# Shaping a nanobody against a HEPN domain protein

The starting design was a 120-residue nanobody that brought all three CDRs against a largely helical surface of its target, a HEPN domain-containing protein from an Acidobacteriota bacterium.

Target: MQQLREHQRMQLESRPASSARPPLVASPAPRDVWWEHCRNNLGIARLLVHEGRPEALVATACWMAVESACRAALEQAGLPYAGDLEASLEQLAAPPDIWELQQLGRPARRLAGAERAVAWMASYLKRMAPDRTWGY

Starting nanobody: QVQLQESGGGLVQAGGSLRLSCAASGSISNFNIVGWYRQAPGKQRELVAHSIGRNVRNYADSVKGRFTISRDNAKNTVYLQMNSLKPEDTAVYYCNAFRLGSGNDEYDYWGQGTQVTVSS

Folding the sequences together gives this model.
């Protein structure tokens, strides 16, 4: 109690000997929010394939991961989303087969295509913003 | 295999202008990113400007509104127009061409650099 009162007199911050939490979360950059969405959806896609879940669920998670990675890359480049994923990837000069691989058949092949597309965008982001890691 | 050669550097007074050129020994139309970096004494190399794809230009905050990147694919040349130069722009300027293939193979070419010195 004494240390808390002294802290309040001096700075009025609530980080005493009890477990004060880190500062309030600043709004993360839109680029980083999109990358977190990519990581989450790719993780979901991997789990769905591992559990043998329906193709439609795998395809949805794969598509969401790739779109989110693309939006992160577009935010880094200062570009708007171009109305669809293919046009948006073209703005980044992505090779055309990045999008075509997303449309391939079986769940494991769809996941492999999504991972290639996300890896491409992680490499792009590593080049453009080398001061952070782009794990997925 | 592409070789890059910068030219157009030199000594200029603050407020002046320079145009840097980067001549490539081969086609640059296949590169995702072409651009300019700079390195001042005792500092790390930093981004100045990128041309991404055909139409996109990205600039460091410190040069926005003063510098313009462009490219002429017919001449295999990348340009940096530098206006309103400041002493803080003093550095060696490097041309870069980068291609990222679909298999994540990276082709990353650098020029030898050209010195820009901006005096007060």

All structures and binding outcomes here were computed, and none was measured. Numbering runs sequentially along each chain, without an antibody scheme.

CDR3 lay along the target helix bearing W120, S123, Y124 and R127, and reached over to the target's P95 and D97. In CDR1, N32 held the backbone of target A93 and I33 leaned on target Y124. In CDR2, I52 and V56 covered target M128 and L79, respectively. Each step was compared with the baseline, the best design up to that point.

## Step 1: N96E/L100S

In CDR3, N96 hydrogen-bonded to target R127, while L100 rested on target W120, S123 and Y124 and bonded to W120 through its backbone. The pair of replacements was predicted to be harmful and was dropped. No reliable pose emerged. Serine probably left the aromatic surface uncovered, though the glutamate may also have contributed.

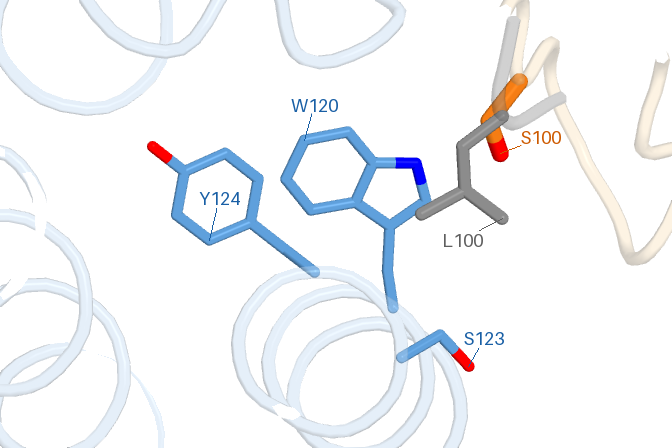
L100S overlaid on the earlier pose near target W120, S123 and Y124, with the old side chain gray, the new one orange and target residues blue. The close-ups each come from a single predicted structure, whose polar contacts are dashed; the discussion ignores those that don't recur across predictions.

## Step 2: G101M/D108W

G101 only grazed target P95 and W120, whereas D108, further along CDR3, formed a salt bridge with target R127. This variant was expected to be a weaker binder, so the baseline stood. Its placement was uncertain, but tryptophan cannot supply the lost charge, and methionine may have crowded the loop.

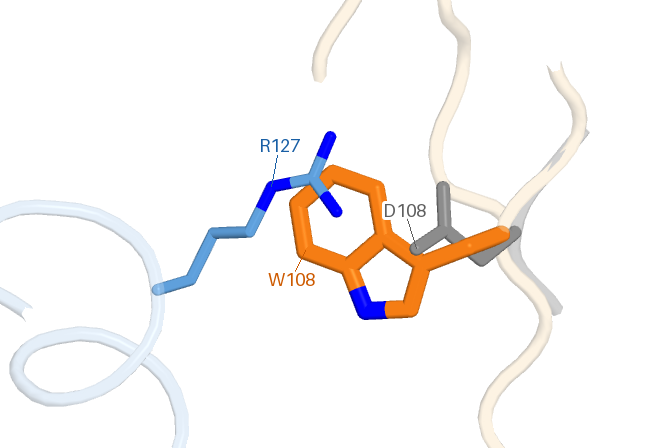
D108W overlaid on the earlier pose beside target R127.

## Step 3: G103S

The CDR3 residue G103 had no lasting contact with the target. Serine there was predicted to boost binding and entered the baseline. It made no steady contact either, so the contacts do not explain the gain; it may have restrained a flexible loop.

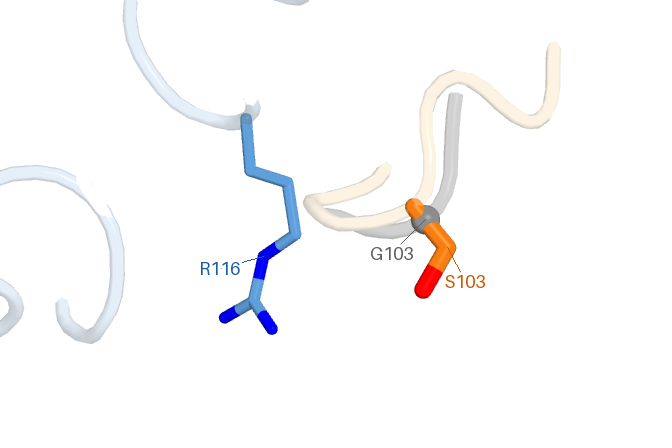
G103S with target R116.

## Step 4: G101P

In the updated baseline, the backbone of G101 hydrogen-bonded to target W120. Proline was predicted to bind far worse and was discarded. The complex could not be modelled with confidence. Proline lacks an amide hydrogen and restricts backbone angles, either of which could have disrupted this stretch of CDR3.

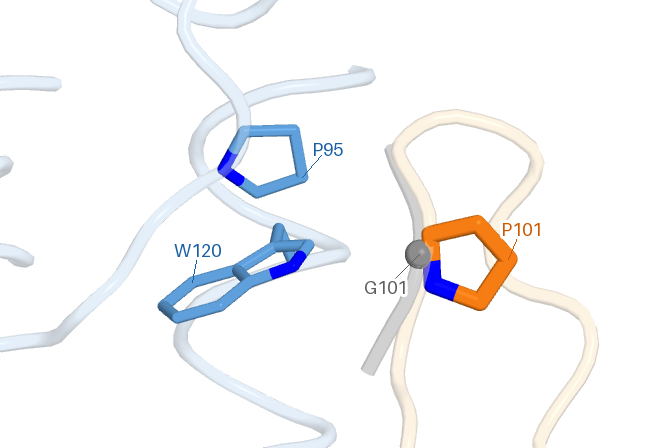
G101P with target P95 and W120.

## Step 5: S102T

S102 sat against target P95 and hydrogen-bonded to target D97. Threonine was expected to hurt, and serine stayed. No dependable pose was found. Since the hydroxyl was preserved, the extra methyl group may have been hard to accommodate.

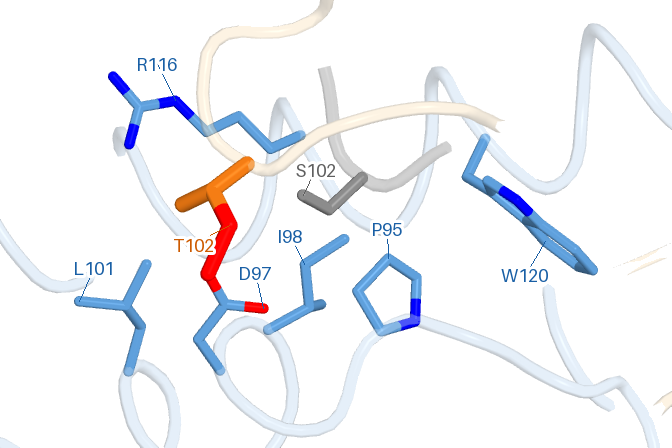
S102T among the target's P95, D97, I98, L101, R116 and W120.

## Step 6: N32D/I33Y

In CDR1, N32 now bonded to the backbone of target L92 and A93 and touched target W120, while I33 lay against target M128. Changing both was predicted to diminish binding, and neither replacement was kept. The pose was unresolved. Aspartate cannot donate hydrogen bonds to backbone carbonyls as asparagine can, and tyrosine may have been too bulky.

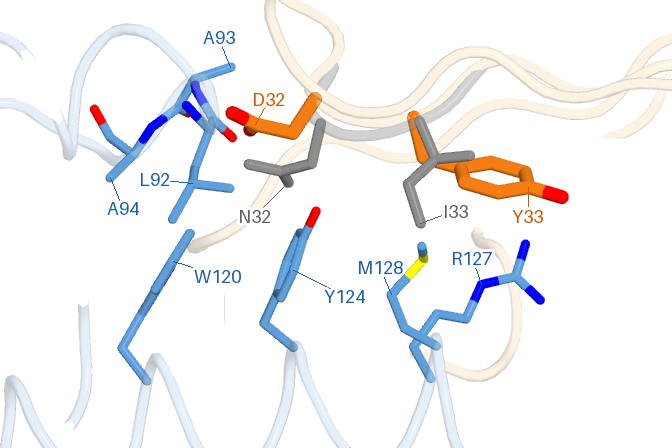
N32D/I33Y overlaid on the earlier pose near target L92, A93, A94, W120, Y124, R127 and M128.

## Step 7: N32G/I52L

This step paired another change at N32, with its bonds to target L92 and A93, with one at I52, which met target A77 and M128 from CDR2. The variant was predicted to bind worse and was set aside. It gave no trustworthy pose. Losing the asparagine amide was a plausible cause, though leucine's different branching could also have mattered.

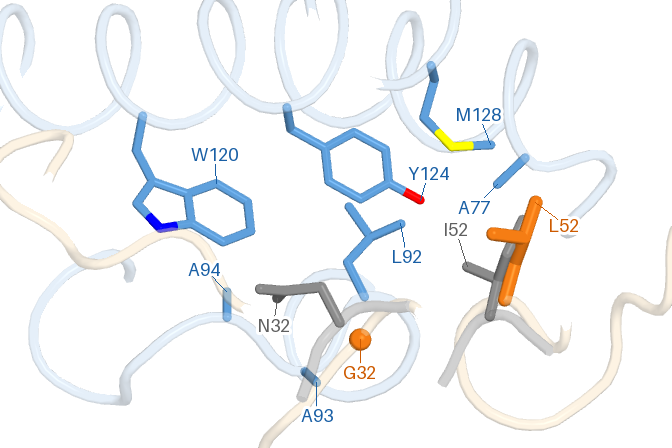
N32G/I52L overlaid on the earlier pose near target A77, L92, A93, A94, W120, Y124 and M128.

## Step 8: N58Q/S102T

N58 in CDR2 had no persistent partner, and S102 still engaged target P95 and D97. Together the replacements were expected to make a much weaker binder and were rejected. The setback exceeded that of S102T alone, suggesting an added cost from glutamine, but without a credible pose its origin was unclear.

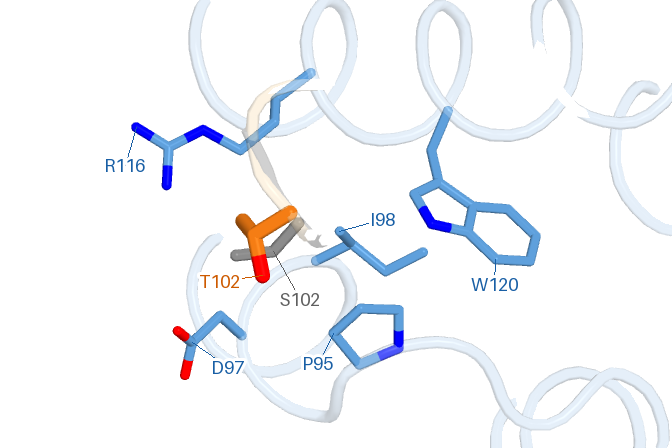
S102T with target P95, D97, I98, R116 and W120.

## Step 9: E106L/D108L

Of these two CDR3 acids, E106 brushed target S123 and D108 paired with target R127. Two leucines were predicted to be very harmful, leaving the baseline unchanged. No convincing complex formed in the model. Removing both charges near an arginine probably cost electrostatic attraction, including the salt bridge.

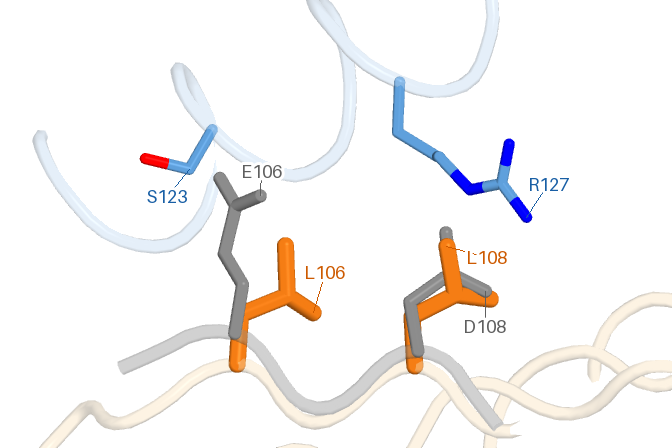
E106L/D108L overlaid on the earlier pose beside target S123 and R127.

## Step 10: N58K

N58 still made no steady contact with the target. Lysine was predicted to be harmless but no real advance, and was not adopted here. It reached the backbone of target Q76 with a hydrogen bond and lay against target A77, while the pose shifted. An exposed bond may gain little over contact with water.

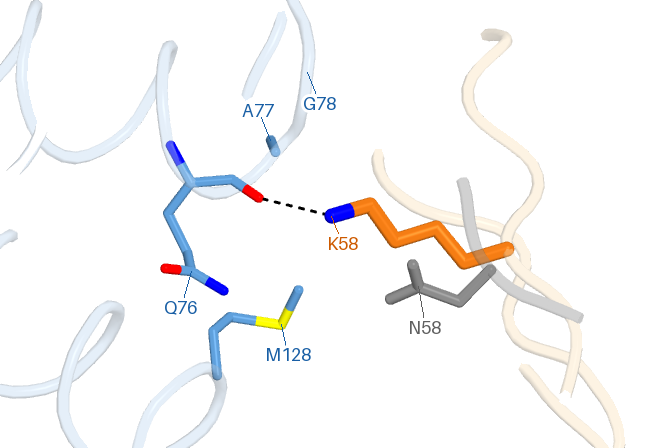
N58K with target Q76, A77, G78 and M128.

## Step 11: I33L/N58K

Here the replacement at the unpartnered N58 was joined by one at I33, which touched target M128. The combination was expected to help and became the baseline. L33 stayed against M128, and K58 again bonded to the backbone of target Q76. Because lysine alone had made little difference, the gain probably came from a better-fitting leucine, or from the two acting together.

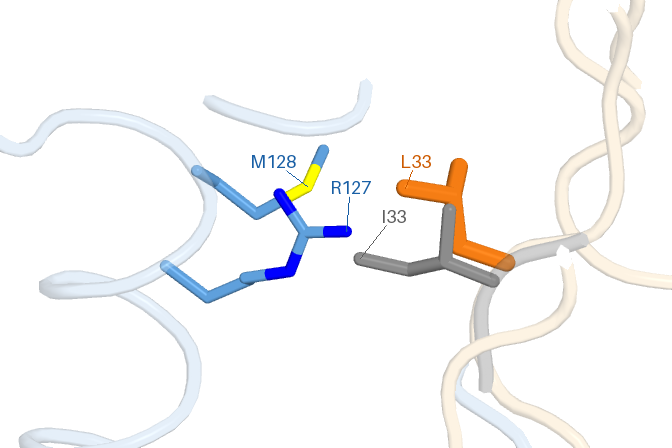
I33L with target R127 and M128.

## Step 12: V56G/N104T

V56 in CDR2 rested on target L79, and N104 in CDR3 hydrogen-bonded to target S123. This design was predicted to bind far better, and both replacements were carried forward. G56 scarcely reached L79, but the binder's I52 gained contact with target A77, and T104 settled against target A119 and S123. Removing the valine may have let CDR2 reseat, while threonine may have fitted the helix more snugly; their shares could not be separated.

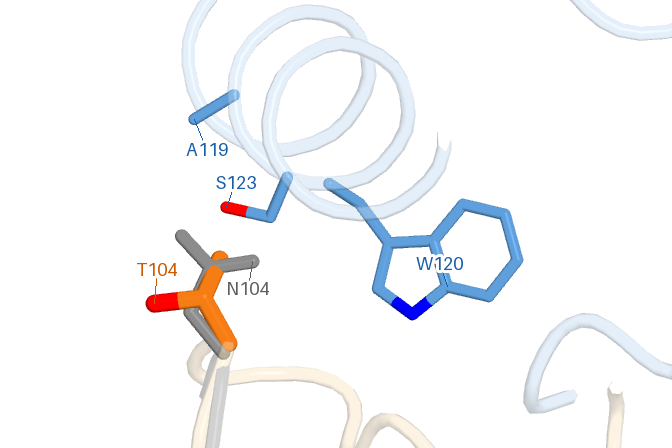
N104T with target A119, W120 and S123.

## Step 13: G53A

G53 in CDR2 skimmed target Q91, L92 and A93. Alanine was predicted to diminish binding, so glycine remained. A53 pressed against target L92 and A93, and the binder's N32 lost its contact with target W120. Even a methyl group here seemed enough to disturb the neighboring CDR1.

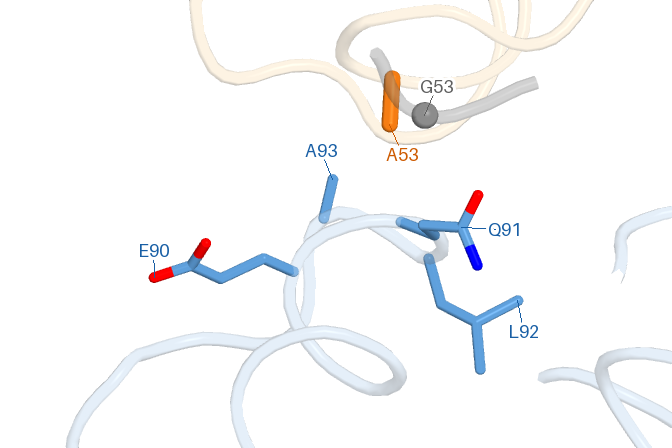
G53A with target E90, Q91, L92 and A93.

## Step 14: G53T/D108Q

G53, lying lightly against target Q91 to A93, was changed along with D108, the salt-bridge partner of target R127. The result was expected to be a far weaker binder and was not retained. T53 contacted target Q91, and Q108 kept a neutral hydrogen bond to R127. Crowding at position 53 and the lost charge could each have contributed.

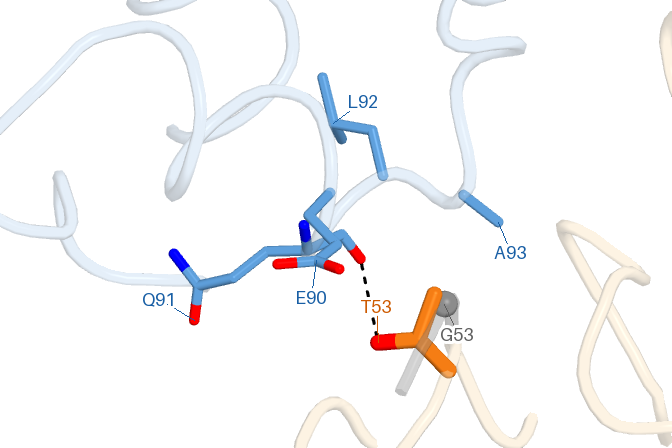
G53T with target E90, Q91, L92 and A93.

## Step 15: L100N/G101E

L100 covered target W120, S123 and Y124, and both it and G101 made backbone hydrogen bonds to W120. The double replacement was expected to hurt badly, and the baseline held. N100 added hydrogen bonds to target W120 and S123 but gave up Y124, and E101 lost its backbone bond. Elsewhere in the binder, E106 gained a bond to target S123, but N32 released target L92 and A93, and S102 came off target P95. The new polar contacts apparently could not repay those losses.

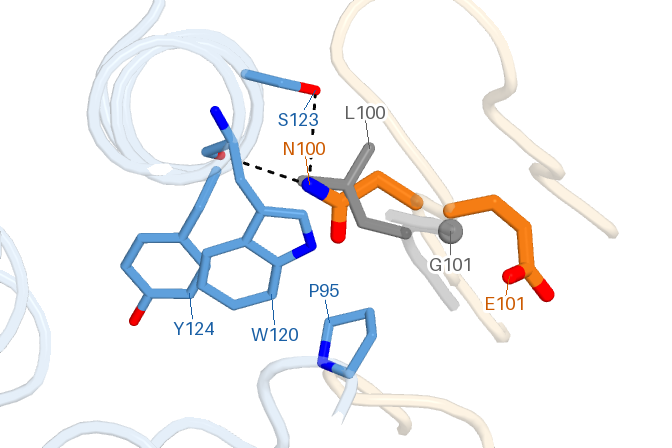
L100N/G101E with target P95, W120, S123 and Y124.

## Step 16: R54Y

R54 in CDR2 formed a backbone-to-backbone hydrogen bond with target Q91. Tyrosine was predicted to leave binding about the same and was not taken up. Y54 lay against target E90 instead, perhaps an even trade of one modest contact for another.

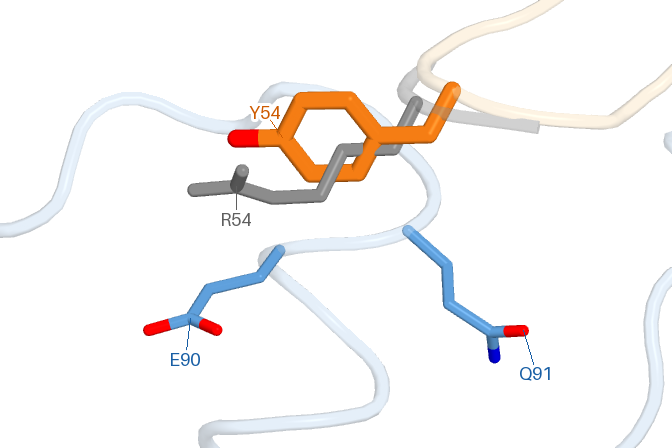
R54Y with target E90 and Q91.

## What this target wants from a binder

The best design was the one from step 12, carrying I33L/V56G/N58K/G103S/N104T. It was predicted to bind far better than the start, with a confidently modelled interface.

Final nanobody: QVQLQESGGGLVQAGGSLRLSCAASGSISNFNLVGWYRQAPGKQRELVAHSIGRNGRKYADSVKGRFTISRDNAKNTVYLQMNSLKPEDTAVYYCNAFRLGSSTDEYDYWGQGTQVTVSS

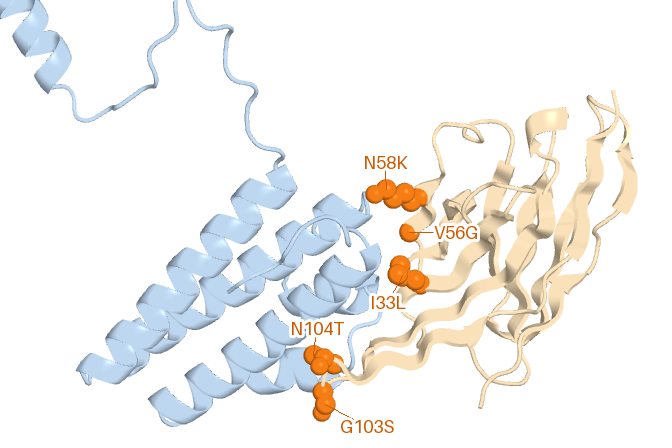
The final complex, with the target pale blue, the binder pale orange and the side chains that differ from the start as orange spheres.

The predictions favored a CDR3 fitted closely to the target helix: hydrophobic L100 over target W120 and Y124, glycine at 101 bonding to W120, and a small serine at 102 reaching target D97. Target R127 was held by the binder's N96, F98 and D108, and every variant lacking that aspartate was predicted to bind worse. In CDR1, the models favored asparagine at 32 for the backbone of target L92 and A93, and leucine at 33 for target Y124 and M128. In CDR2, I52 covered target A77 and L79, while K58 reached the backbone of target Q76.

The predicted gains came from modest replacements, including serine at 103 and the pairing of glycine at 56 with threonine at 104. The predictions argued against adding side chains at binder positions 53 or 101, branching at 102, a polar residue at 100, and losing the amide at 32 or the charge at 108. The cases for 32, 100 and 108 were less certain, because those positions were only ever changed alongside another.